Variants of a nanobody against a copepod carbohydrate sulfotransferase

The most distinctive residue of this site is an aspartate in a target helix, a fixed negative charge that an arginine of the nanobody meets directly. The target is a carbohydrate sulfotransferase from the copepod Tigriopus californicus, and the sequence shown may be only one domain of it. The binder is a single-domain antibody of 125 residues. The structures are computed, and so is every effect on binding, which comes from a structure prediction model's scoring of the interface and not from measurement.

Target sequence: MLDLSRRAEELPENAFKMIFVRHPLKRLVSAYVEKFVKTQEKNFIQPLKEFIRNQNAETLEINFPIFIKFVIHEMQRYRLSYGTHHWIPYTSLCQICQTRLDFIGHLETLNEDAELLIELFPKLKKFIPTKRNNISDQTLHNTALHNDPNQTQNYFSQLDNKTRQDLLLIYKLDCSIFGYDCNEFW

Starting nanobody sequence: QVQLVESGGGLVQTGGSLRLSCAASGRLTRSAIIGWFRQAPGKEREFVSSIIWGSGDTFYANSVKGRFTISRDNAKNTVYLQMNSLKAEDTAVYYCAASYTYGASLGNPEYYNYWGQGTQVTVSS

Co-folded model of the target and the binder:
């Protein structure tokens, strides 16, 4: 999330506000893989294991369906954990729905959206960095593997219909406002 | 920059139908909002309907729900407003508008950056 404002509550009413976002369901997969498969830091793992114990489960195994049920539980119960800001809907993370956003950009089309931003608001040109070499060939290759639509579909195909419906309801506003088709991975 | 061109207005009898088109030239982001507004003589411009470009989600003013349908064609960069069961009260100049912003009210014209020239719709008894 890019926010040029450091003190939003102190800014004039006409202060410029913008955000750059990515597909909510890809963001969920990315958070799961990075935090619960790769790094597995204790602060991320413990709340999920407590959730599993409270479900009277026969095993404490972490998998994608149980991670999604945990996310649903957090959002429906407002029981936030250390890592929740990595996957919480953007419209729940801040008061975006209660304030004006002057521009919404998308990481999937970052360069084109940055060009449009400068075209629409030329005074911002000096604040918008040139998007070059922020993604190396190795990083771009790794990003392409994580952004593989088949990989994302493989994760979401594991969910039963009720879990799918509960999840889509929680992310409905993000999907709508930020212009994503959140049914595309089934 | 986006340019918007409306078409499809005209004269129609009460109970009739019209389809308005709004052709956009230039890039629409996935979160861009395309809206229809209308203005009768001596009145303020009022919200009719809007669609979010990428998601296809739609919104309607209460006065047109069930009678008007907004839709989009991504390949033609065009938004349509199908107006059915037209009433005399629907007589107005209809404007297409585009916004790359988000605000508390999608019905507020101040949140729309770009406007078309308008097309006249006249519903006669």
């Amino acid at each position: 999330m890019l926010d040029l404002s450091r003190r939003a509550e102190e800014l004039p009413e006409n202060a410029f506000k913008m955000i750059f976002v990515r597909h909510p369901l890809k963001r969920l997969v990315s958070a799961y893989v990075e935090k619960f498969v790769k790094t597995q830091e204790k602060n991320f793992i413990q709340p999920l294991k407590e959730f599993i114990r409270n479900q009277n489960a026969e095993t404490l195994e972490i998998n994608f369906p149980i991670f999604i049920k945990f996310v649903i539980h957090e959002m429906q119960r407002y029981r936030l954990s250390y890592g929740t800001h990595h996957w919480i809907p953007y419209t729940s993370l801040c008061q975006i729905c209660q304030t004006r956003l002057d521009f919404i950009g998308h990481l999937e089309t970052l360069n084109e959206d940055a060009e449009l931003l400068i075209e629409l608001f030329p005074k911002l040109k000096k604040f918008i960095p040139t998007k070059r070499n922020n993604i190396s060939d190795q990083t771009l290759h790794n990003t392409a593997l994580h952004n593989d639509p088949n990989q994302t579909q493989n994760y979401f195909s594991q969910l039963d219909n009720k879990t799918r419906q509960d999840l889509l309801l929680i992310y409905k506003l993000d999907c709508s406002i930020f212009g994503y088709d959140c049914n595309e991975f089934w | 920059q986006v340019q918007l061109v409306e078409s499809g207005g005209g004269l129609v009898q009460t109970g009739g139908s019209l389809r308005l088109s709004c052709a956009a030239s230039g890039r629409l982001t996935r979160s861009a909002i395309i809206g229809w507004f209308r203005q009768a003589p001596g009145k303020e411009r009022e919200f009719v309907s809007s669609i979010i470009w990428g998601s296809g989600d739609t919104f309607y003013a209460n006065s047109v729900k069930g009678r008007f349908t907004i839709s989009r064609d991504n390949a033609k960069n065009t938004v349509y407003l199908q107006m059915n069961s037209l009433k005399a009260e629907d007589t107005a100049v209809y404007y297409c508008a585009a916004s790359y912003t988000y605000g508390a009210s999608l019905g507020n014209p101040e949140y729309y950056n770009y406007w078309g020239q308008g097309t006249q719709v006249t519903v006669s008894s």

Numbering runs sequentially along each chain and follows no antibody scheme. The aspartate is Asp113 of the target, and Arg27 in the binder's CDR1 forms a salt bridge with it while also touching the target's Glu112. Further along the same region, Leu116 and Leu120 offer a nonpolar surface to Tyr100 of CDR3, and Glu119 accepts contact from the framework residue Gln1. A second region, target residues Ser176 to Tyr180, faces CDR1 and CDR2: Ser31 lies against Ile104 and Phe178, Arg30 against His106, Gly179 and Tyr180, and both Ser55 and Asp57 hydrogen-bond at Ser176. The third region is the target loop around Arg100, Leu101 and Asp102, which CDR3 covers. In what follows, the template is the best design so far, and each variant is built from it and compared with it.

1. The first variant carries two CDR1 mutations, phenylalanine in place of Arg27 and threonine in place of Ser31. Arg27 holds the salt bridge with the target's Asp113, and Ser31 touches Ile104 and Phe178. Carrying both mutations, the binder is probably weaker than the template, which stays as it was. Phe27 still lies against Glu112 and Asp113 and adds Thr109, while Thr31 adds His106; in CDR2, however, Ser55 and Asp57 lose contact with Ser176. The likely cost at position 27 is charge, since a phenyl ring cannot form a salt bridge with Asp113, though the pair does not separate the two effects.

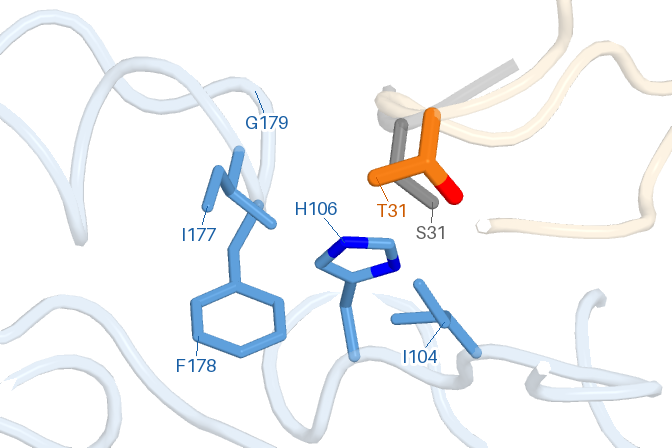
Close-up of threonine (orange) in place of Ser31 (gray) in the binder, with the target's Ile104, His106, Ile177, Phe178 and Gly179 in blue. Here and below, any dashes link polar atoms that lie close in one sampled model; a bond that most other predictions lack is treated as absent in the text.

2. This variant places isoleucine at Thr29 in CDR1 and alanine at Asp57 in CDR2. Thr29 only grazes the target's His106, Asp113 and Leu116, whereas Asp57 hydrogen-bonds to Ser176 and rests against it. The two mutations together, compared with the template, are predicted to reduce affinity for the target by a large margin, and neither is kept. The model finds no arrangement of this complex that it trusts, so there are no new contacts to read. One plausible factor is that alanine's side chain cannot hydrogen-bond to Ser176.

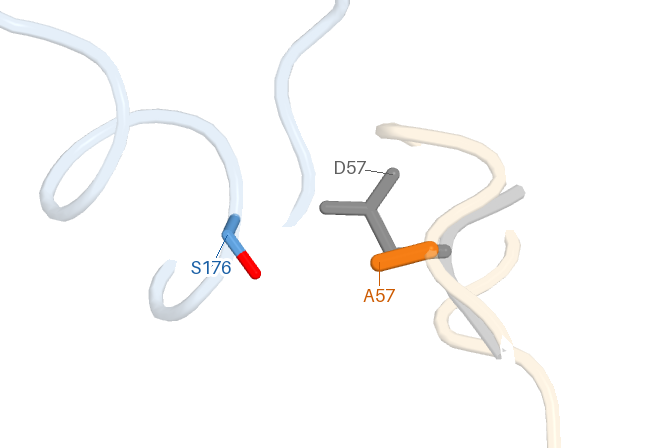
Close-up of alanine in place of Asp57 in the binder, with the target's Ser176.

3. Here a single mutation puts leucine in place of Ser31. In the template this small CDR1 residue sits against Ile104 and Phe178 of the target, both nonpolar. Versus the template, leucine at position 31 is predicted to bind much worse, so serine remains. The computed complex is too uncertain for its contacts to be described. Although leucine matches its neighbors in polarity, it is considerably larger than serine, and a shortage of room is the likelier explanation.

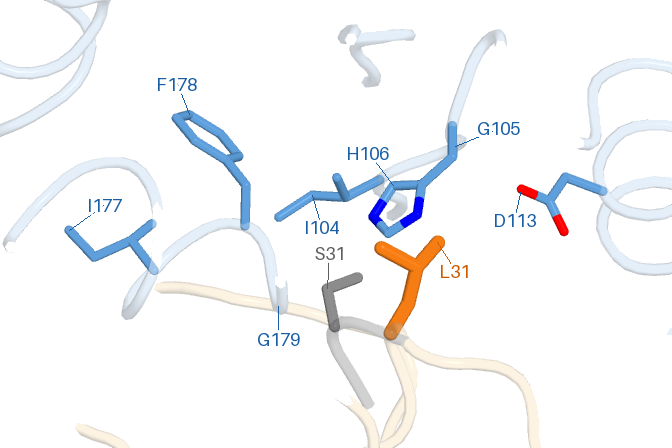
Close-up of leucine in place of Ser31 in the binder, with the target's Ile104, Gly105, His106, Asp113, Ile177, Phe178 and Gly179.

4. The next variant combines leucine in place of Gly54 in CDR2 with tryptophan in place of Tyr114 in CDR3. Gly54 makes only slight contact with the target's Gly179, and Tyr114 lies against Leu120. Should both mutations be adopted, the target is predicted to be held far more weakly; the template does not change. Again no reliable placement emerges. Both new side chains are bulkier than the ones they replace, which may be the difficulty, but the variant cannot say at which position.

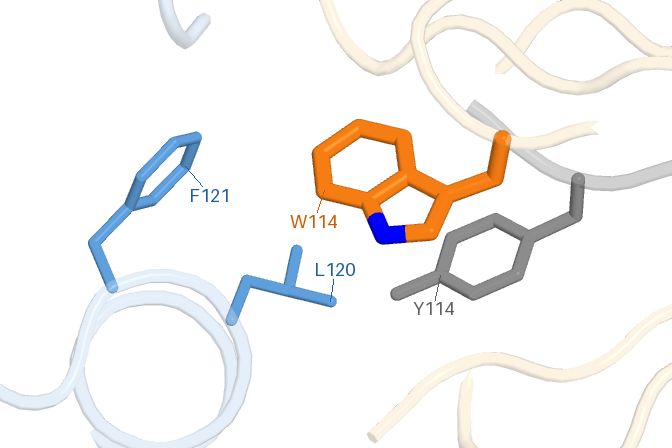
Close-up of tryptophan in place of Tyr114 in the binder, with the target's Leu120 and Phe121.

5. Two neighboring CDR3 residues change in this variant: arginine replaces Gly103 and glutamate replaces Ala104. Neither original residue has a lasting contact with the target. The binder bearing both mutations is predicted to outperform the template and becomes the new template. Arg103 lies against the target's Arg100 despite the like charge, and Glu104 touches Thr99 and forms a backbone-to-backbone hydrogen bond with it. Nearby, Tyr102 exchanges contact with Leu101 for contact with Gln98, Tyr111 leaves Arg100, and Gln1 reaches Leu120. The gain probably reflects the added contact with the loop at residues 99 and 100, from two positions that previously supplied none; the share of each is unknown.

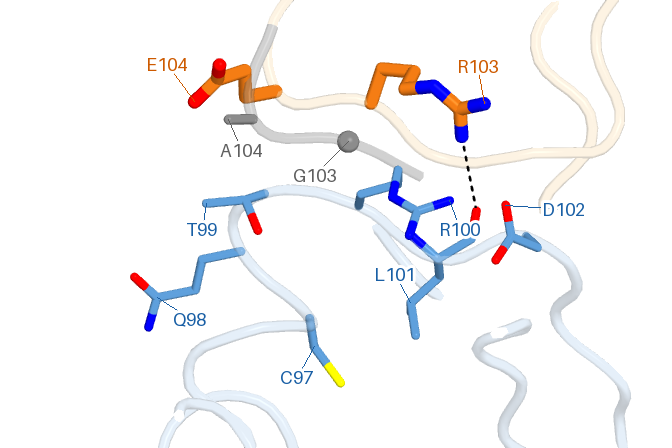
Close-up of arginine in place of Gly103 and glutamate in place of Ala104 in the binder, with the target's Cys97, Gln98, Thr99, Arg100, Leu101 and Asp102.

6. With Arg103 and Glu104 now in the template, this variant introduces arginine at both Ile52 and Ser55 in CDR2. Ile52 grazes the target's Ser176 and Gly179; Ser55 touches Gly179 and Tyr180 and shares a backbone-to-backbone hydrogen bond with Gly179. In simulations of the complex, the doubly mutated variant is predicted to bind about as favorably as the template, which is retained. The Arg52 side chain hydrogen-bonds to the backbone of Ser176 and Ile177, and that of Arg55 to the backbone of Tyr180. Against this, Asp57 no longer rests on Ser176, Gln1 leaves Leu120, and the Ser55 backbone bond is gone. The long, polar arginines seem to gain roughly what is lost elsewhere.

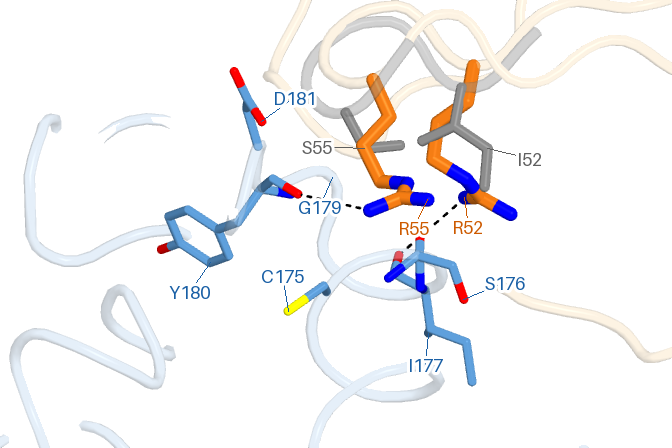
Close-up of arginine in place of Ser55 and of Ile52 in the binder, with the target's Cys175, Ser176, Ile177, Gly179, Tyr180 and Asp181.

7. Two CDR2 mutations are combined here, threonine in place of Ile52 and asparagine in place of Gly54. Both original residues make marginal contact, Ile52 with the target's Ser176 and Gly179, and Gly54 with Gly179 and Asp181. Carrying the two mutations, the binder is probably much weaker than the template, which stands. Thr52 loses its slight contact, while the Asn54 side chain gains a hydrogen bond to the backbone of Gly179. Asn113 and Tyr114 move onto Leu120 as Gln1 leaves it, and Asp57 no longer rests on Ser176. These modest exchanges do not account for so large a predicted loss.

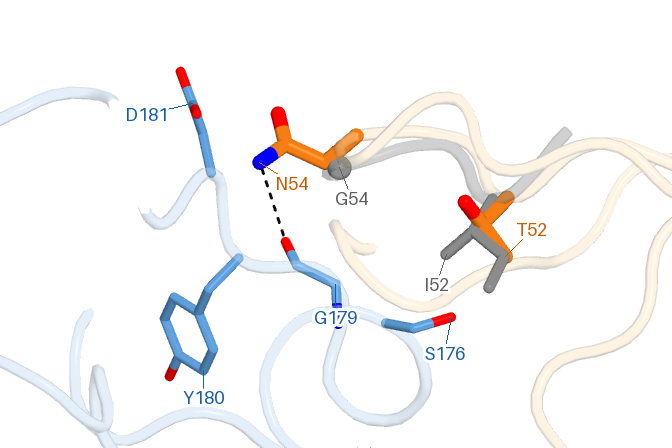
Close-up of asparagine in place of Gly54 and threonine in place of Ile52 in the binder, with the target's Ser176, Gly179, Tyr180 and Asp181.

8. Asparagine enters at two places in this variant, at Ser31 in CDR1 and at Tyr114 in CDR3. Ser31 keeps its contacts with the target's Ile104 and Phe178, while Tyr114 now only brushes Leu120. The double mutation, compared with the template, is predicted to reduce affinity for the target, and the template is kept. Asn31 retains both contacts and adds His106, but Asn114 touches nothing steadily. Tyr100 also gives up Leu116 and Leu120, and Asp57 its contact with Ser176. The weakened nonpolar contact around Leu120 is the probable reason, with the small, polar Asn114 a possible contributor.

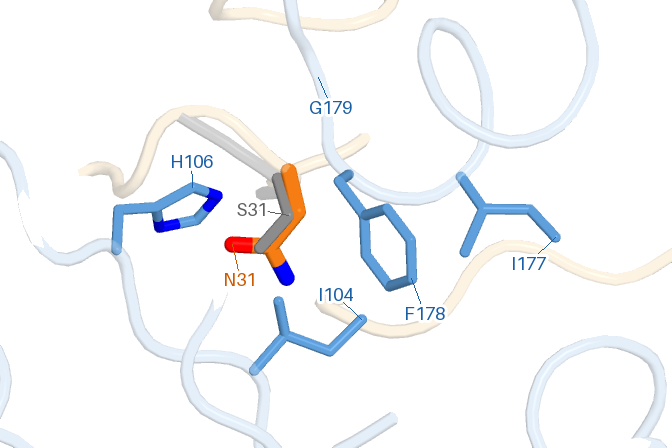
Close-up of asparagine in place of Ser31 in the binder, with the target's Ile104, His106, Ile177, Phe178 and Gly179.

9. This variant has glycine in place of Ser31 and aspartate in place of Gly54. The serine lies against Ile104 and Phe178 of the target; Gly54 has only faint contact with Gly179 and Asp181. Versus the template, the paired mutations are predicted to bind much worse, and neither is carried forward. The model cannot place the complex with confidence. Glycine has no side chain with which to fill the space beside Ile104 and Phe178, and Asp54 would bring a negative charge near the target's Asp181. Either could contribute, and the variant does not isolate them.

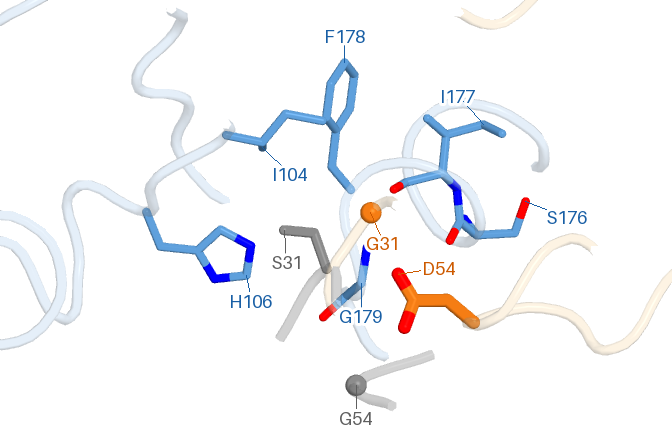
Close-up of glycine in place of Ser31 and aspartate in place of Gly54 in the binder, with the target's Ile104, His106, Ser176, Ile177, Phe178 and Gly179.

10. Asparagine now replaces Asp57 in CDR2, and glutamate replaces Tyr100 in CDR3. Asp57 hydrogen-bonds to the target's Ser176, and the ring of Tyr100 covers Leu116 and Leu120. Should these mutations be adopted, the target is predicted to be held far more weakly, so the template is unaltered. No dependable set of contacts results. Glutamate would place a charge against two leucines and close to the target's acidic Glu119, a plausible source of the loss, although the part played by Asn57 remains open.

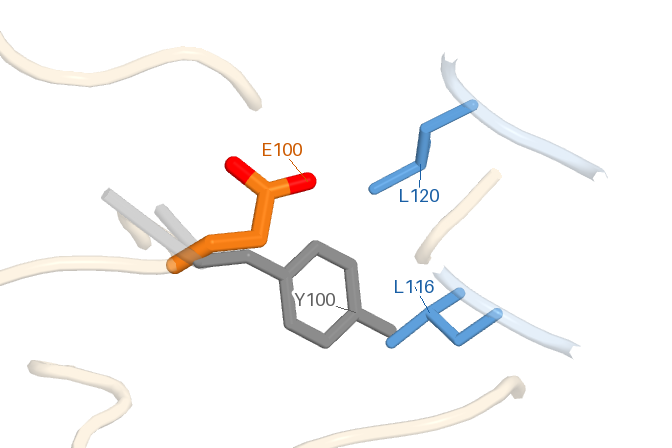
Close-up of glutamate in place of Tyr100 in the binder, with the target's Leu116 and Leu120.

11. Two further CDR2 mutations come together, phenylalanine in place of Ser55 and alanine in place of Asp57. Ser55 has its backbone hydrogen bond with the target's Gly179 and contact with Tyr180, and Asp57 its hydrogen bond with Ser176. The binder bearing both mutations is predicted to underperform the template by a wide margin, and the template persists. Phe55 does touch Gly179, Tyr180 and Asp181, but without the hydrogen bond, and Ala57 merely skims Ser176. The loss of polar bonding at both positions is the likely explanation.

12. Leucine in place of Ser55 is the only mutation here. The serine touches the target's Gly179 and Tyr180 and forms a backbone-to-backbone hydrogen bond with the former. In simulations of the complex, the leucine variant is predicted to bind less favorably than the template, and Ser55 stays. Leu55 adds contact with Asp181, and the Arg30 side chain gains a hydrogen bond to the backbone of Gly179. The backbone bond at position 55 disappears, however, as does the one between Glu104 and Thr99. Greasy contact appears to be a poor exchange for hydrogen bonding in this polar stretch.

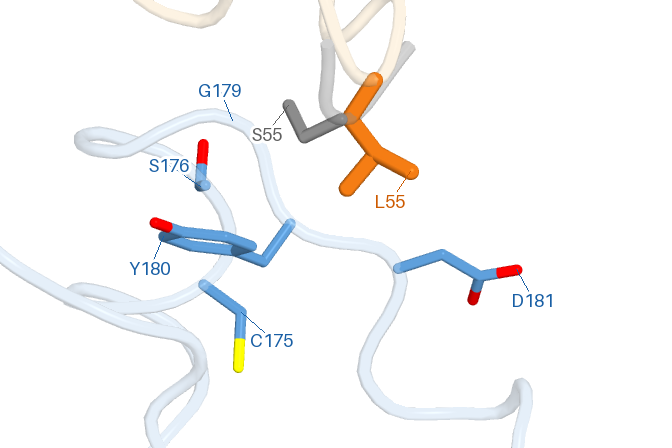
Close-up of leucine in place of Ser55 in the binder, with the target's Cys175, Ser176, Gly179, Tyr180 and Asp181.

13. In CDR3, arginine replaces Tyr102 and leucine replaces Glu104. Tyr102 lies against the target's Gln98 and Ile177, and Glu104 touches Thr99 and shares a backbone hydrogen bond with it. Carrying this pair, the binder is probably weaker than the template, which is left in place. Arg102 pairs with the backbone of Leu101, sends a side-chain hydrogen bond to the backbone of Ile177, and touches Ile104. Leu104 still contacts Thr99 but loses the hydrogen bond. That loss, together with the missing aromatic ring at position 102, may outweigh what the arginine adds.

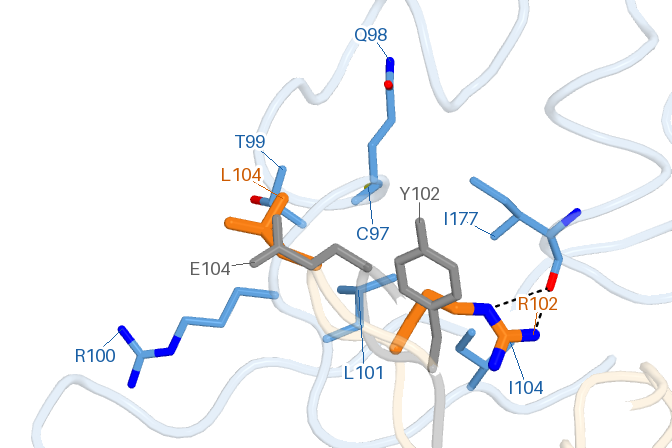
Close-up of arginine in place of Tyr102 and leucine in place of Glu104 in the binder, with the target's Cys97, Gln98, Thr99, Arg100, Leu101, Ile104 and Ile177.

14. This variant sets glycine in place of Arg30 in CDR1 and tyrosine in place of Phe59 in CDR2. Arg30 lies over the target's His106, Gly179 and Tyr180; Phe59 has only slight contact with Ser176. The two mutations, compared with the template, are predicted to roughly preserve affinity for the target, and the template is not replaced. Gly30 keeps only light contact, and Ser31 moves off Phe178. Tyr59, which has the hydroxyl that phenylalanine lacks, hydrogen-bonds to Ser176, and Thr101 gains a side-chain bond to the backbone of Asp102. The new polar bonds may compensate for the lost arginine contacts.

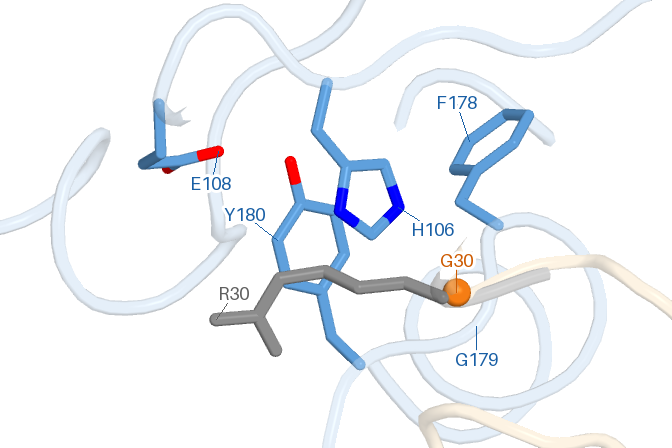
Close-up of glycine in place of Arg30 in the binder, with the target's His106, Glu108, Phe178, Gly179 and Tyr180.

15. Glycine is substituted at both Ser31 and Glu104. Ser31 touches the target's Ile104 and Phe178, while Glu104 contacts Thr99 and holds its backbone hydrogen bond. Versus the template, the double glycine variant is predicted to bind worse, and both original residues remain. Gly104 preserves the backbone bond but not the packing against Thr99, and Gly31 retains only passing contacts. Removing two side chains simply leaves less surface touching the target, which is probably the reason.

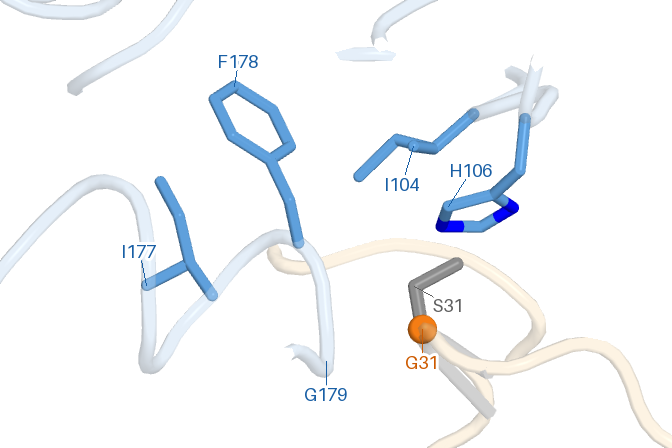
Close-up of glycine in place of Ser31 in the binder, with the target's Ile104, His106, Ile177, Phe178 and Gly179.

16. Serine now stands in place of Asp57 in CDR2, and aspartate in place of Tyr111 in CDR3. Asp57 hydrogen-bonds to and rests against the target's Ser176; Tyr111 has no steady contact. Should both mutations be adopted, the target is predicted to be held more tightly, and they enter the template. Ser57 keeps the hydrogen bond to Ser176 with a smaller side chain, Asp111 touches nothing steadily, and Thr101 gains a side-chain bond to the backbone of Asp102. Gln1 moves off Leu120. The retained polar bond shows why serine may be tolerated, but the contacts do not clearly explain the improvement.

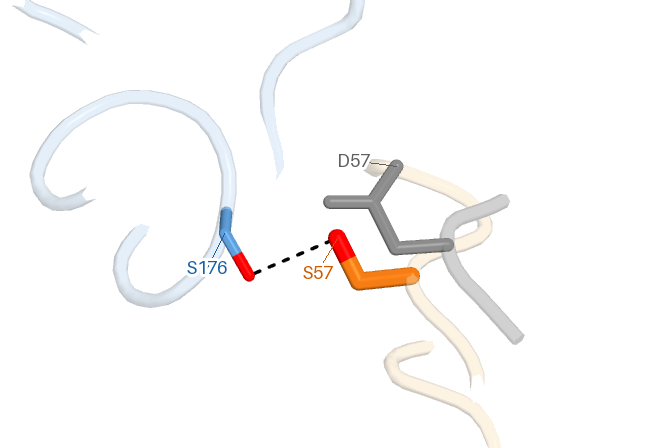
Close-up of serine in place of Asp57 in the binder, with the target's Ser176.

17. From this updated template, a single CDR3 mutation puts tryptophan in place of Tyr102. The tyrosine side chain hydrogen-bonds to the backbone of the target's Gln98 and touches Gln98 and Ile177, while its backbone pairs with that of Leu101. The binder bearing tryptophan is predicted to outperform the template and takes its place. Trp102 keeps both hydrogen bonds and the contact with Ile177, and now lies against Arg100. A larger aromatic surface beside a positively charged arginine is a favorable combination and probably accounts for the gain.

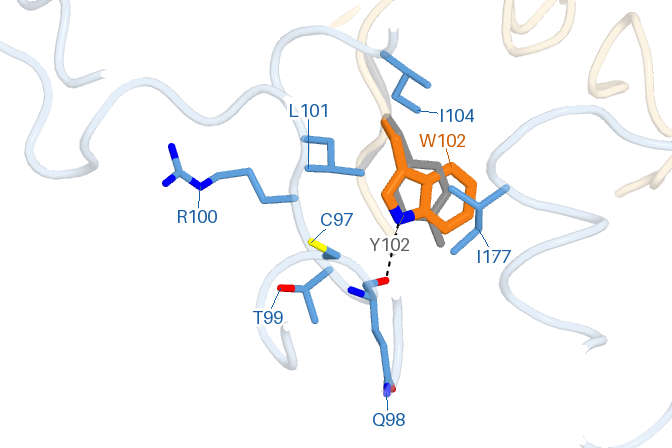
Close-up of tryptophan in place of Tyr102 in the binder, with the target's Cys97, Gln98, Thr99, Arg100, Leu101, Ile104 and Ile177.

18. Ser31 is examined once more, with isoleucine in its place and no other mutation. The serine still rests against the target's Ile104 and Phe178. In simulations of the complex, the isoleucine variant is predicted to bind far less favorably than the template, and serine is retained. The model offers no trustworthy pose from which to read contacts. Isoleucine, like leucine at this position, is nonpolar but much larger than serine, so limited space is again the more likely reason.

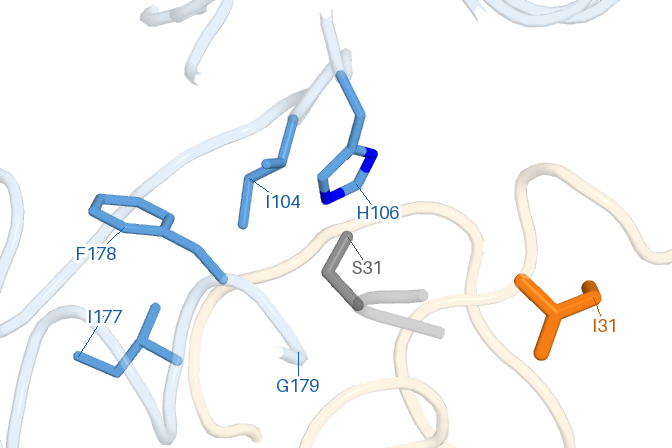
Close-up of isoleucine in place of Ser31 in the binder, laid onto the earlier design's pose, with the target's Ile104, His106, Ile177, Phe178 and Gly179.

The best design overall is therefore the one that carries Ser57, Trp102, Arg103, Glu104 and Asp111. It is predicted to bind far more strongly than the starting nanobody, and the model is confident of its interface.

Final nanobody sequence: QVQLVESGGGLVQTGGSLRLSCAASGRLTRSAIIGWFRQAPGKEREFVSSIIWGSGSTFYANSVKGRFTISRDNAKNTVYLQMNSLKAEDTAVYYCAASYTWRESLGNPEDYNYWGQGTQVTVSS

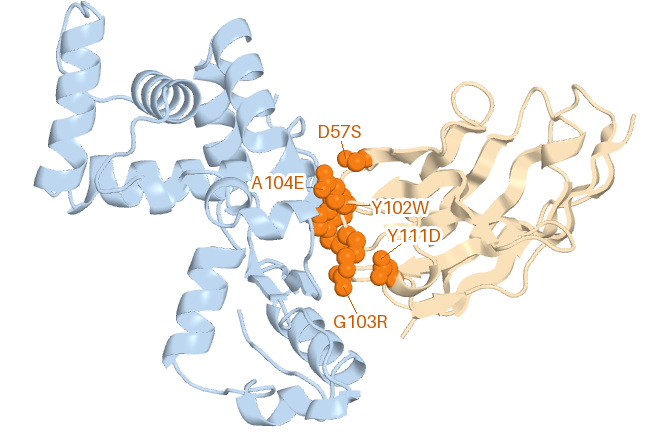
The whole final complex, with the target in pale blue, the binder in pale orange, and the side chains that differ from the start as orange spheres.

Taken together, the predictions favor a binder that answers each region of this target with a different chemistry. Facing the acidic helix, an arginine at position 27 suits Asp113; its one replacement, phenylalanine, came with a second mutation and was predicted to be weaker. Beside Leu116 and Leu120, position 100 appears to want an aromatic ring and not a charge, though glutamate was tried there only alongside a change at position 57.

Position 31 calls for a small side chain. Leucine and isoleucine, each tried alone, are predicted to be strongly unfavorable, and threonine, asparagine and glycine appeared only in weaker pairs. Around Ser176 and Gly179, hydrogen bonding matters more than greasy contact. Serine suits position 55, where leucine alone is predicted to weaken binding, although arginine was tolerated together with Arg52. At position 57 a side chain that bonds to Ser176 is favored: serine came with a gain, both pairs containing alanine fell sharply, and asparagine's own effect is unresolved. Gly54 is best left alone, since every pair that altered it was predicted to be much weaker, but no variant tested it by itself.

Along the target loop from Gln98 to Asp102, a large aromatic residue at position 102 is the clearest single improvement. Arg103 and Glu104 are favored as a pair; in the final model Arg103 also forms a salt bridge with Asp102, which may help to offset its closeness to Arg100. What to avoid, on these predictions, is bulk at position 31, the loss of polar bonding near Ser176, and charge against the leucines.